# Antibody replacements against a head-to-tail connector complex protein

A tryptophan near the N-terminus of the target, a head-to-tail connector complex protein, stood out in a site made of strands and their neighboring loops. All structures and outcomes here were computed predictions, and none was measured.

Target sequence: MSQWDEVVEVYSAVENTDGIYAKRDWTGPVLVLSSRASVQPDRNFEMRSPERDLAQERLHVYLPYTELVDDQHRVKWRGDWYEVDGPPDLWPYGSTRHTHLIIWRAKNG

Starting antibody Fv: VH: QVQLQQPGTELVKPGASVKLSCKASGYTFNAALMHWVKQRPGQGLEWIGHIYLLKDKTNYNEKFKRMATLTVDKSSSTAYMQLSSLTSEDSAVYYCARPGPEPTSAMGYWGQGTSVTVSS VL: EIQMTQTTSSLSASLGDRVTISCRASQDMIITVNWYQQKPDGTVKLLIYYDDKLESGVPSRFSGSGSGTDYSLTISNLEQEDIATYFCQQNTYPPYTFGGGTKLEIK

In silico complex, binder last:
Amino acid sequence: MSQWDEVVEVYSAVENTDGIYAKRDWTGPVLVLSSRASVQPDRNFEMRSPERDLAQERLHVYLPYTELVDDQHRVKWRGDWYEVDGPPDLWPYGSTRHTHLIIWRAKNG
Amino acid sequence: QVQLQQPGTELVKPGASVKLSCKASGYTFNAALMHWVKQRPGQGLEWIGHIYLLKDKTNYNEKFKRMATLTVDKSSSTAYMQLSSLTSEDSAVYYCARPGPEPTSAMGYWGQGTSVTVSS
Amino acid sequence: EIQMTQTTSSLSASLGDRVTISCRASQDMIITVNWYQQKPDGTVKLLIYYDDKLESGVPSRFSGSGSGTDYSLTISNLEQEDIATYFCQQNTYPPYTFGGGTKLEIK
Repeated sequence: MSQWDEVVEVYSAVENTDGIYAKRDWTGPVLVLSSRASVQPDRNFEMRSPERDLAQERLHVYLPYTELVDDQHRVKWRGDWYEVDGPPDLWPYGSTRHTHLIIWRAKNG
Repeated sequence: QVQLQQPGTELVKPGASVKLSCKASGYTFNAALMHWVKQRPGQGLEWIGHIYLLKDKTNYNEKFKRMATLTVDKSSSTAYMQLSSLTSEDSAVYYCARPGPEPTSAMGYWGQGTSVTVSS
Repeated sequence: EIQMTQTTSSLSASLGDRVTISCRASQDMIITVNWYQQKPDGTVKLLIYYDDKLESGVPSRFSGSGSGTDYSLTISNLEQEDIATYFCQQNTYPPYTFGGGTKLEIK
């Protein structure tokens, strides 16, 4: 397992449940967890889709095992906000139990 | 200022259950978790579990899983812990705690604790 | 489950002393360690998070250090208000276990 040299913060929106609609409110995000993490660029994305690589940053995040994160959360890393791309990969067994996320943001905001 | 309000004492008989409350007040909601911690007289701190306040998702220390149940009443900003089938070993102070004010998972806000005494 | 061990359960020191409290993790895993102060009246306060980060409002005479399995809390220039029990906690792998505590007394 790579060294967990980084810190990430995972946030949830506040859900407004007016009638039959749930809307996510990101003006006051709620901290779900903060954790040391390994953060690596998605090298396959860079090689496979070079024109998309100019438009967005995609990263792999490895955390100590947790089931608290889902694909509706956002991640803050080094002051920048990222969205979680798809459900986390859970690795619940062994001495290196971890959770793997793919996160992304637009590069020109 | 941020406060987690817990009742001071609870006296219960062996075999009974008790429901402990932790009411949050005076804070900007900026964290999703409430933790519960046990401390027997003259002993150290034991983590019982936590509850994700927005979605009722819980995580328990296996040691407490059969006797502790964590819930939340979102409308009153109150977290609850029910302790079941109490014995004298369950006589302790029970704290609620949550992250803040720093954006860390560390428990920055603590209630003052509820002293539970189990005696006949 | 990761156990946190504070081998010193009680410590006496004089005002103005530099005091170091140790904490050891049972497994060599990458964890984060917090330190808490519990006053004699039972109130608990976070001092240090992420091994060495000082919580807001905590005096700068408190500092944390460590990595791997060995962590410590240092109090420089001990004051009367520092009479308390100090607990470490690992905060990475549930259950988030505490050390057994180190009770600090003034000579």

HC and LC mark the antibody's heavy and light chains, each numbered sequentially. At the start, HC Asn30 and Ala32 made backbone hydrogen bonds with target Leu31, while LC Asp51 and HC Lys55 formed salt bridges with target Arg36 and Asp70, respectively. Each round was built on, and compared with, the best design so far.

## Round 1

The variant with HC p.Asn30Tyr and LC p.Tyr93Met showed much poorer predicted binding. HC Asn30 in CDR-H1 had bonded to target Leu31, and LC Tyr93 in CDR-L3 had rested against target Pro64. No reliable pose emerged, and the two effects could not be separated.

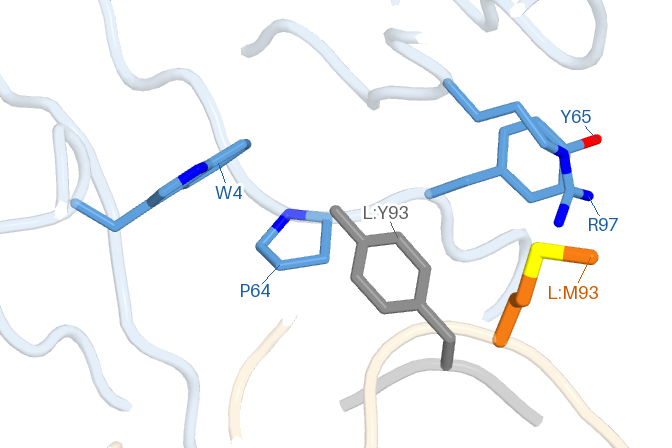
LC p.Tyr93Met near target Trp4, Pro64 and Tyr65, with the old side chain gray, the new one orange and the target blue. In every panel, a dashed line is a polar contact in that particular model; only those that persist from model to model count as bonds in the text.

## Round 2

All told, the LC p.Tyr93Val variant was predicted to bind far more weakly. Its placement was uncertain. Valine probably lacked the reach and flat face that tyrosine offered the ring of target Pro64.

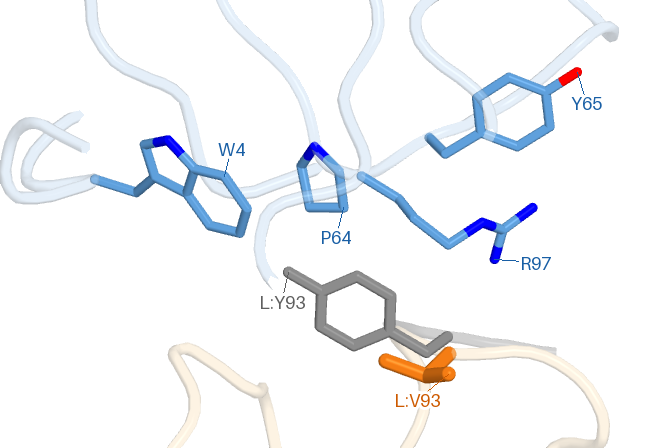
LC p.Tyr93Val near target Pro64, Tyr65 and Arg97.

## Round 3

The computed effect of LC p.Ile30Phe with LC p.Asp51Arg was strongly negative. LC Ile30 in CDR-L1 had packed against target Trp4, and LC Asp51 in CDR-L2 had paired with target Arg36. No dependable complex remained. Repulsion between arginines was plausible, but neither replacement was isolated.

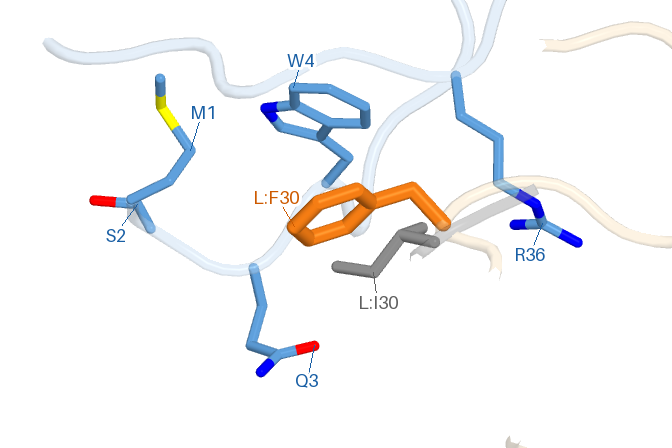
LC p.Ile30Phe near target Trp4 and Arg36.

## Round 4

It seemed that HC p.Ala31Ser was highly unfavorable to predicted binding. This CDR-H1 alanine had only grazed target Val30 and Leu31, which hardly explained why one added hydroxyl left the pose unresolved.

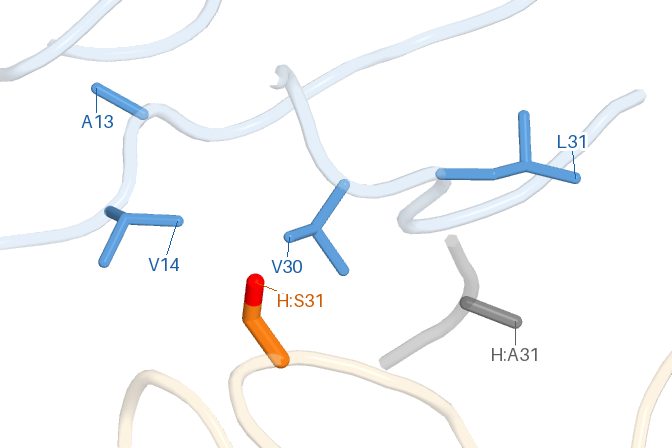
HC p.Ala31Ser near target Val30 and Leu31.

## Round 5

By the model's reckoning, HC p.Asn30Asp made a much weaker binder. The complex, including this residue's backbone bond to target Leu31, was no longer dependable. Aspartate kept asparagine's shape, so its charge or missing amide donor may have mattered.

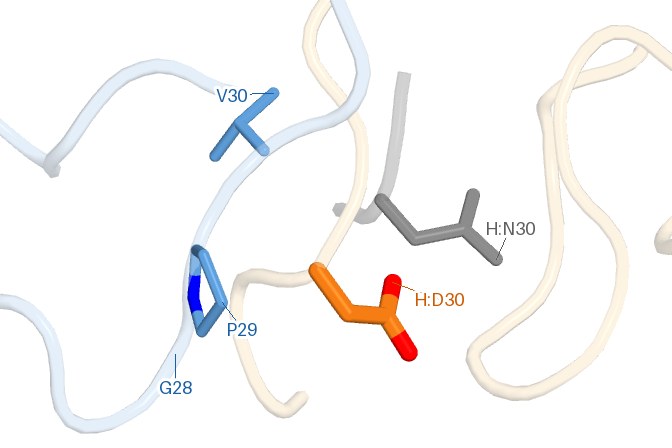
HC p.Asn30Asp near target Gly28, Pro29 and Val30.

## Round 6

The LC p.Ile30Leu variant showed far poorer modelled binding and could not be placed reliably. Leucine kept the size and hydrophobicity, suggesting that packing against target Trp4, or the loop's shape, depended on isoleucine's branching.

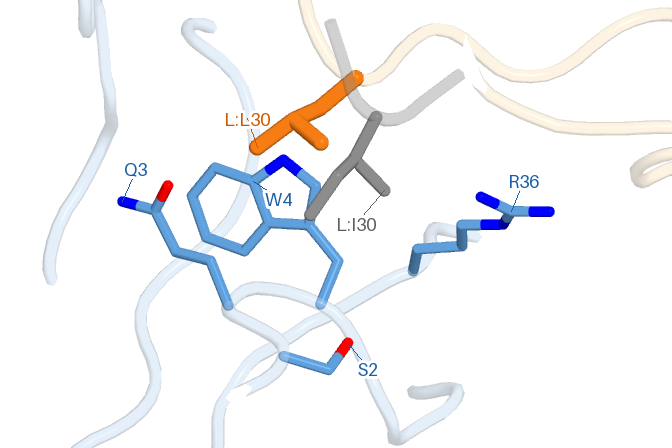
LC p.Ile30Leu near target Trp4 and Arg36.

## Round 7

Taken together, HC p.Asn30Trp and LC p.Ile30Ser were predicted to weaken binding greatly. One added bulk beside target Leu31, and the other removed hydrophobic surface from target Trp4. Either could have caused the loss of a clear pose.

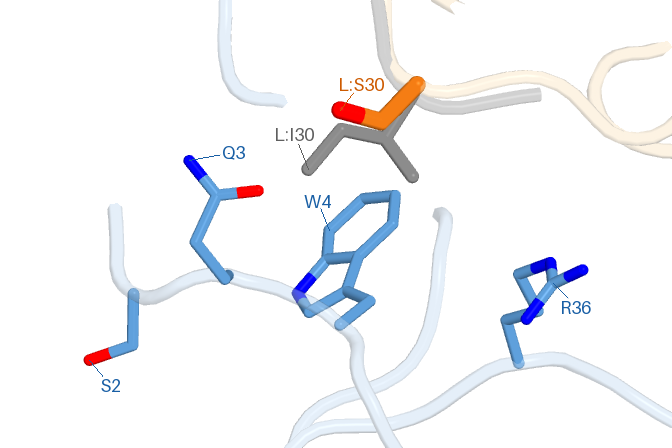
LC p.Ile30Ser near target Trp4 and Arg36.

## Round 8

The effect of LC p.Tyr50Phe on predicted binding was strongly positive. The CDR-L2 tyrosine had packed against target Val7 and Ser34 and hydrogen-bonded to the latter. Phenylalanine lost that bond but kept the packing, extended it to target Ser35, and gained a backbone hydrogen bond to target Arg36. Without the hydroxyl, the ring apparently sat better along the strand. The replacement was carried forward.

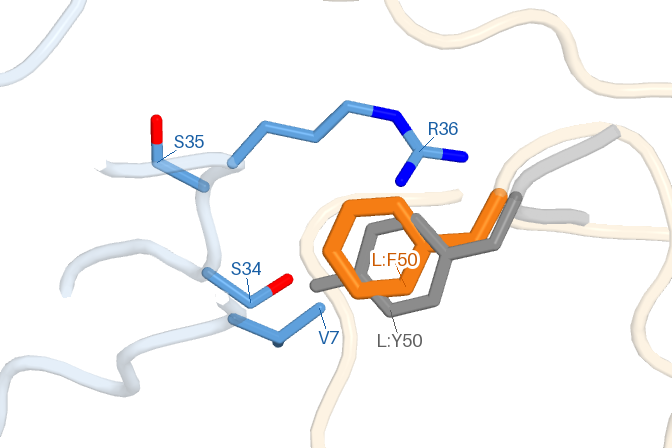
LC p.Tyr50Phe near target Val7, Ser34, Ser35 and Arg36.

## Round 9

HC p.Leu33Pro with HC p.Ser105Lys appeared very unfavorable to computed binding. HC Leu33 in CDR-H1 had brushed target Val32 and Leu68, while HC Ser105 in CDR-H3 had hydrogen-bonded with target Ser34. No trustworthy pose resulted. Proline might have distorted its loop, or lysine crowded the strand.

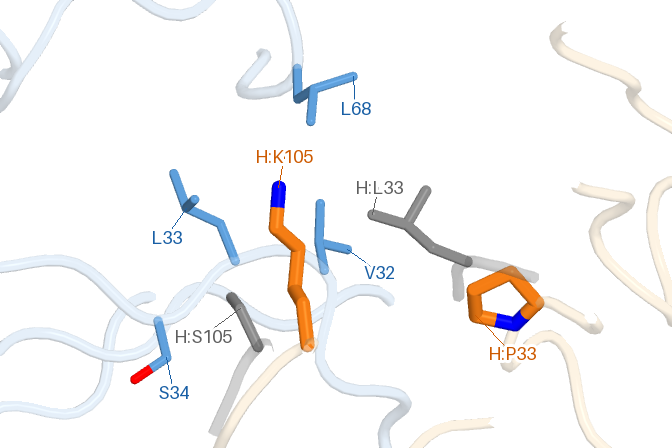
HC p.Leu33Pro and HC p.Ser105Lys near target Val32, Ser34 and Leu68.

## Round 10

The model rated LC p.Phe50Leu a weaker binder than the best design so far. Leucine only skimmed target Val7, Ser34 and Arg36, losing the ring's packing and the backbone bond. A new hydrogen bond from HC Thr104 to target Ser34 did not compensate. Hydrophobicity alone seemed insufficient here.

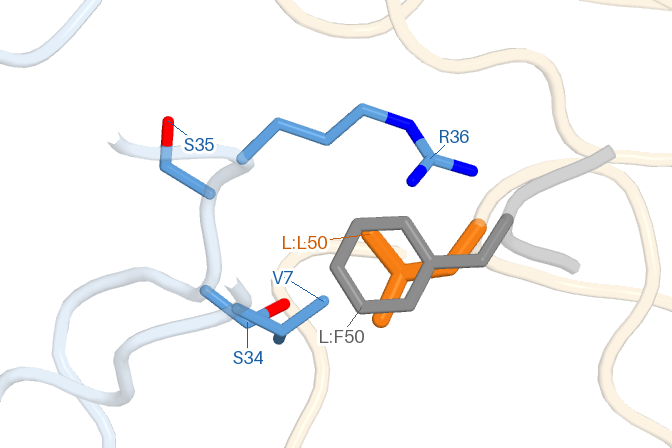
LC p.Phe50Leu near target Val7, Ser34 and Arg36.

## Round 11

The variant with HC p.Tyr52Phe and LC p.Thr92Asp showed much poorer predicted binding, with no settled pose. HC Tyr52 in CDR-H2 had packed against target Val32 and hydrogen-bonded to target His73, while LC Thr92 in CDR-L3 had leaned on target Pro64. The missing hydroxyl or the added charge could have been responsible.

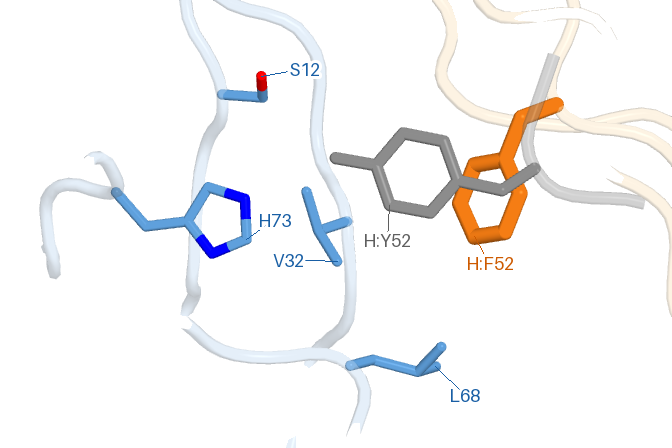
HC p.Tyr52Phe near target Ser12, Val32 and His73.

## Round 12

Overall, the LC p.Thr32Pro variant was expected to bind far more weakly. Proline packed against target Arg36, as threonine had, but LC Ile30 moved from target Trp4 to Ser2. The rigid residue may have reshaped CDR-L1.

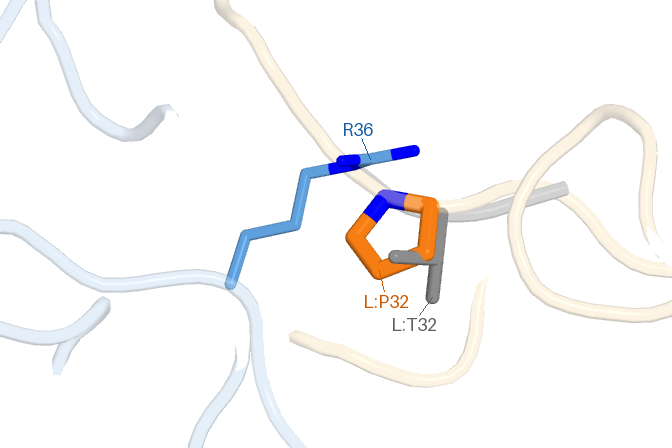
LC p.Thr32Pro beside target Arg36.

## Round 13

The modelled effect of HC p.Phe29Ser was negative. Neither residue touched the target consistently, so contacts did not explain it. Phenylalanine here commonly supports CDR-H1 from within, a role serine would fill poorly.

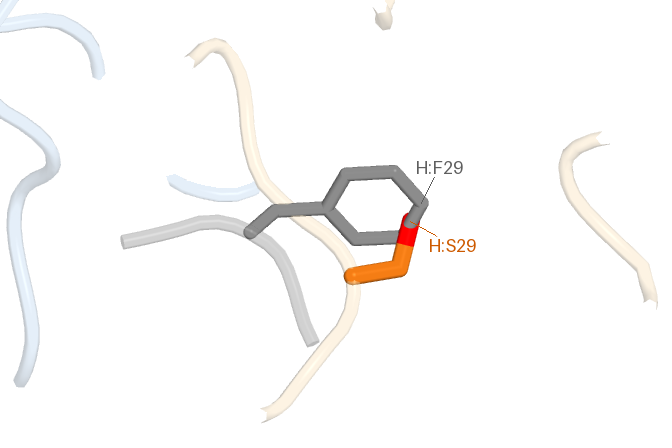
HC p.Phe29Ser, with no target residue close enough to draw.

## Round 14

It seemed that LC p.Ile31Glu was favorable to predicted binding. The CDR-L1 isoleucine had scarcely met target Arg36, whereas glutamate's backbone hydrogen-bonded to it. LC Phe50 gained packing against the same arginine, and LC Tyr93 against target Arg97. The negative charge may have suited the neighborhood, although it formed no salt bridge. This replacement was kept.

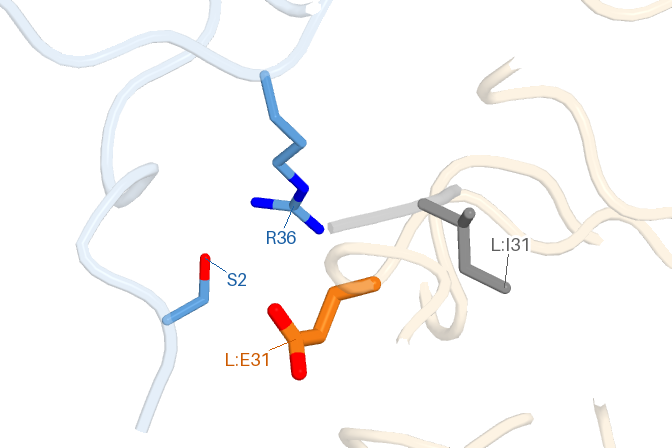
LC p.Ile31Glu near target Ser2 and Arg36.

## Round 15

By the model's reckoning, HC p.Leu54Gln with LC p.Thr32Asn made a stronger binder. In CDR-H2, leucine's packing against target Val30 gave way to glutamine's faint contact with target Glu15. LC residue 32 shifted its light touch from target Arg36 to Ser34.

The benefit appeared indirect: HC Phe29 now packed against target Leu31, HC Asn30 packed against target Val30, and HC Tyr52 hydrogen-bonded to target Ser12. Both replacements were kept, though neither could be credited alone.

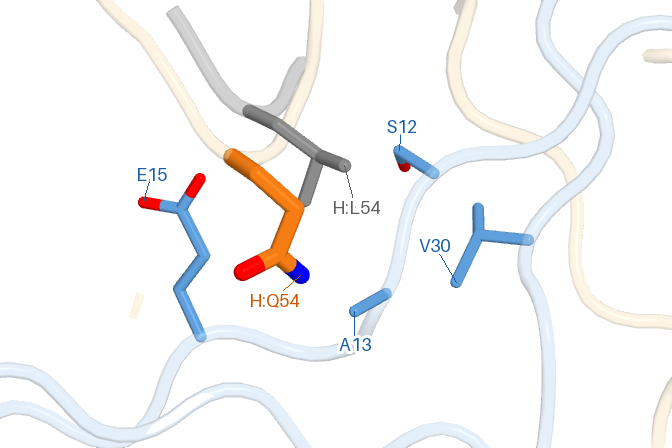
HC p.Leu54Gln near target Ser12, Glu15 and Val30.

## Round 16

The variant with HC p.Asn30Tyr and HC p.Pro103His showed far poorer computed binding. Tyrosine kept none of asparagine's contacts with target Gly28, Val30 and Leu31. In CDR-H3, histidine traded proline's packing against target Glu9 for glancing contacts with target Leu31 and Ser34. HC Phe29 and Ala32 also lost their hold on target Leu31. New packing against target Val30 and Leu68 apparently could not offset these joint losses.

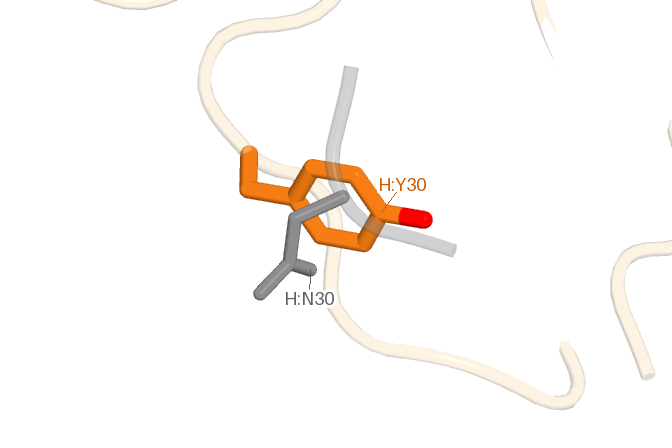
HC p.Asn30Tyr, with no target residue close enough to draw.

## Round 17

All told, the reversion LC p.Glu31Ile was predicted to bind much more weakly. The backbone bond to target Arg36 faded to a slight touch. HC Tyr52 lost its bond to target Ser12, and LC Ile30 its packing against target Pro64, suggesting that glutamate helped seat both chains.

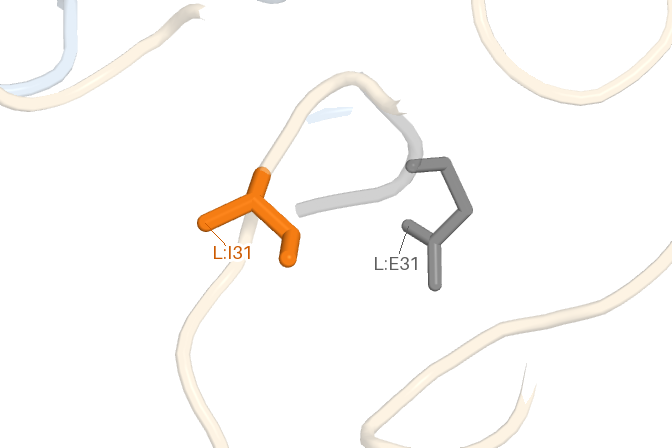
LC p.Glu31Ile, with no target residue close enough to draw.

## Round 18

The predicted effect of HC p.Ala31Ile with LC p.Ile30Trp was strongly negative. HC Ile31 packed against target Val14 and Val30, beyond alanine's light contacts. LC Trp30 reached target Gln3 and Trp4 but lost isoleucine's contacts with target Arg36 and Pro64. The pose shifted, and HC Phe29 and Asn30 lost their grip on target Leu31. Either larger side chain might have displaced the antibody.

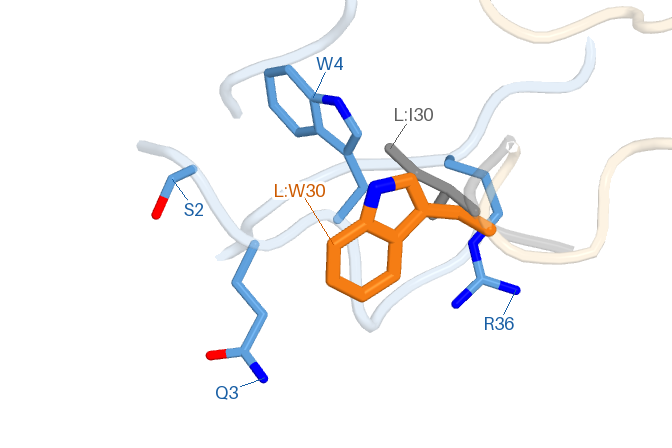
LC p.Ile30Trp near target Gln3, Trp4 and Arg36.

## What the target wanted

The best design came from round 15 and carried HC p.Leu54Gln, LC p.Ile31Glu, LC p.Thr32Asn and LC p.Tyr50Phe. It had a confidently modelled interface and far better predicted binding than the start.

Final Fv: VH: QVQLQQPGTELVKPGASVKLSCKASGYTFNAALMHWVKQRPGQGLEWIGHIYLQKDKTNYNEKFKRMATLTVDKSSSTAYMQLSSLTSEDSAVYYCARPGPEPTSAMGYWGQGTSVTVSS VL: EIQMTQTTSSLSASLGDRVTISCRASQDMIENVNWYQQKPDGTVKLLIYFDDKLESGVPSRFSGSGSGTDYSLTISNLEQEDIATYFCQQNTYPPYTFGGGTKLEIK

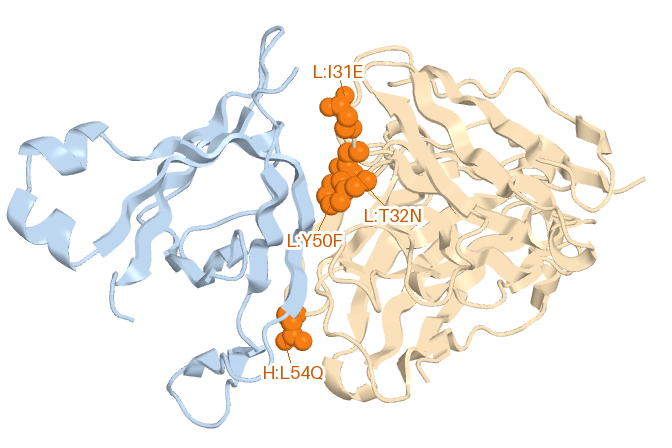
The final complex, with the target pale blue, the antibody pale orange and side chains differing from the start as orange spheres.

Along target Val30 to Val32, the predictions favored backbone pairing through HC Asn30 and Ala32, with a small HC Ala31 between them and an aromatic HC Phe29 alongside. Around target Ser34 to Arg36, they favored a ring without a hydroxyl at LC 50 and glutamate at LC 31. Target Trp4 was best served by LC Ile30, and target Pro64 by the ring of LC Tyr93.

The salt bridges from LC Asp51 and HC Lys55 and the hydrogen bonds from HC Tyr52 and Ser105 persisted, though none was tested alone. The predictions argued against proline at LC 32, aliphatic substitutes for the contacting rings, and even conservative changes at HC 30, HC 31 and LC 30.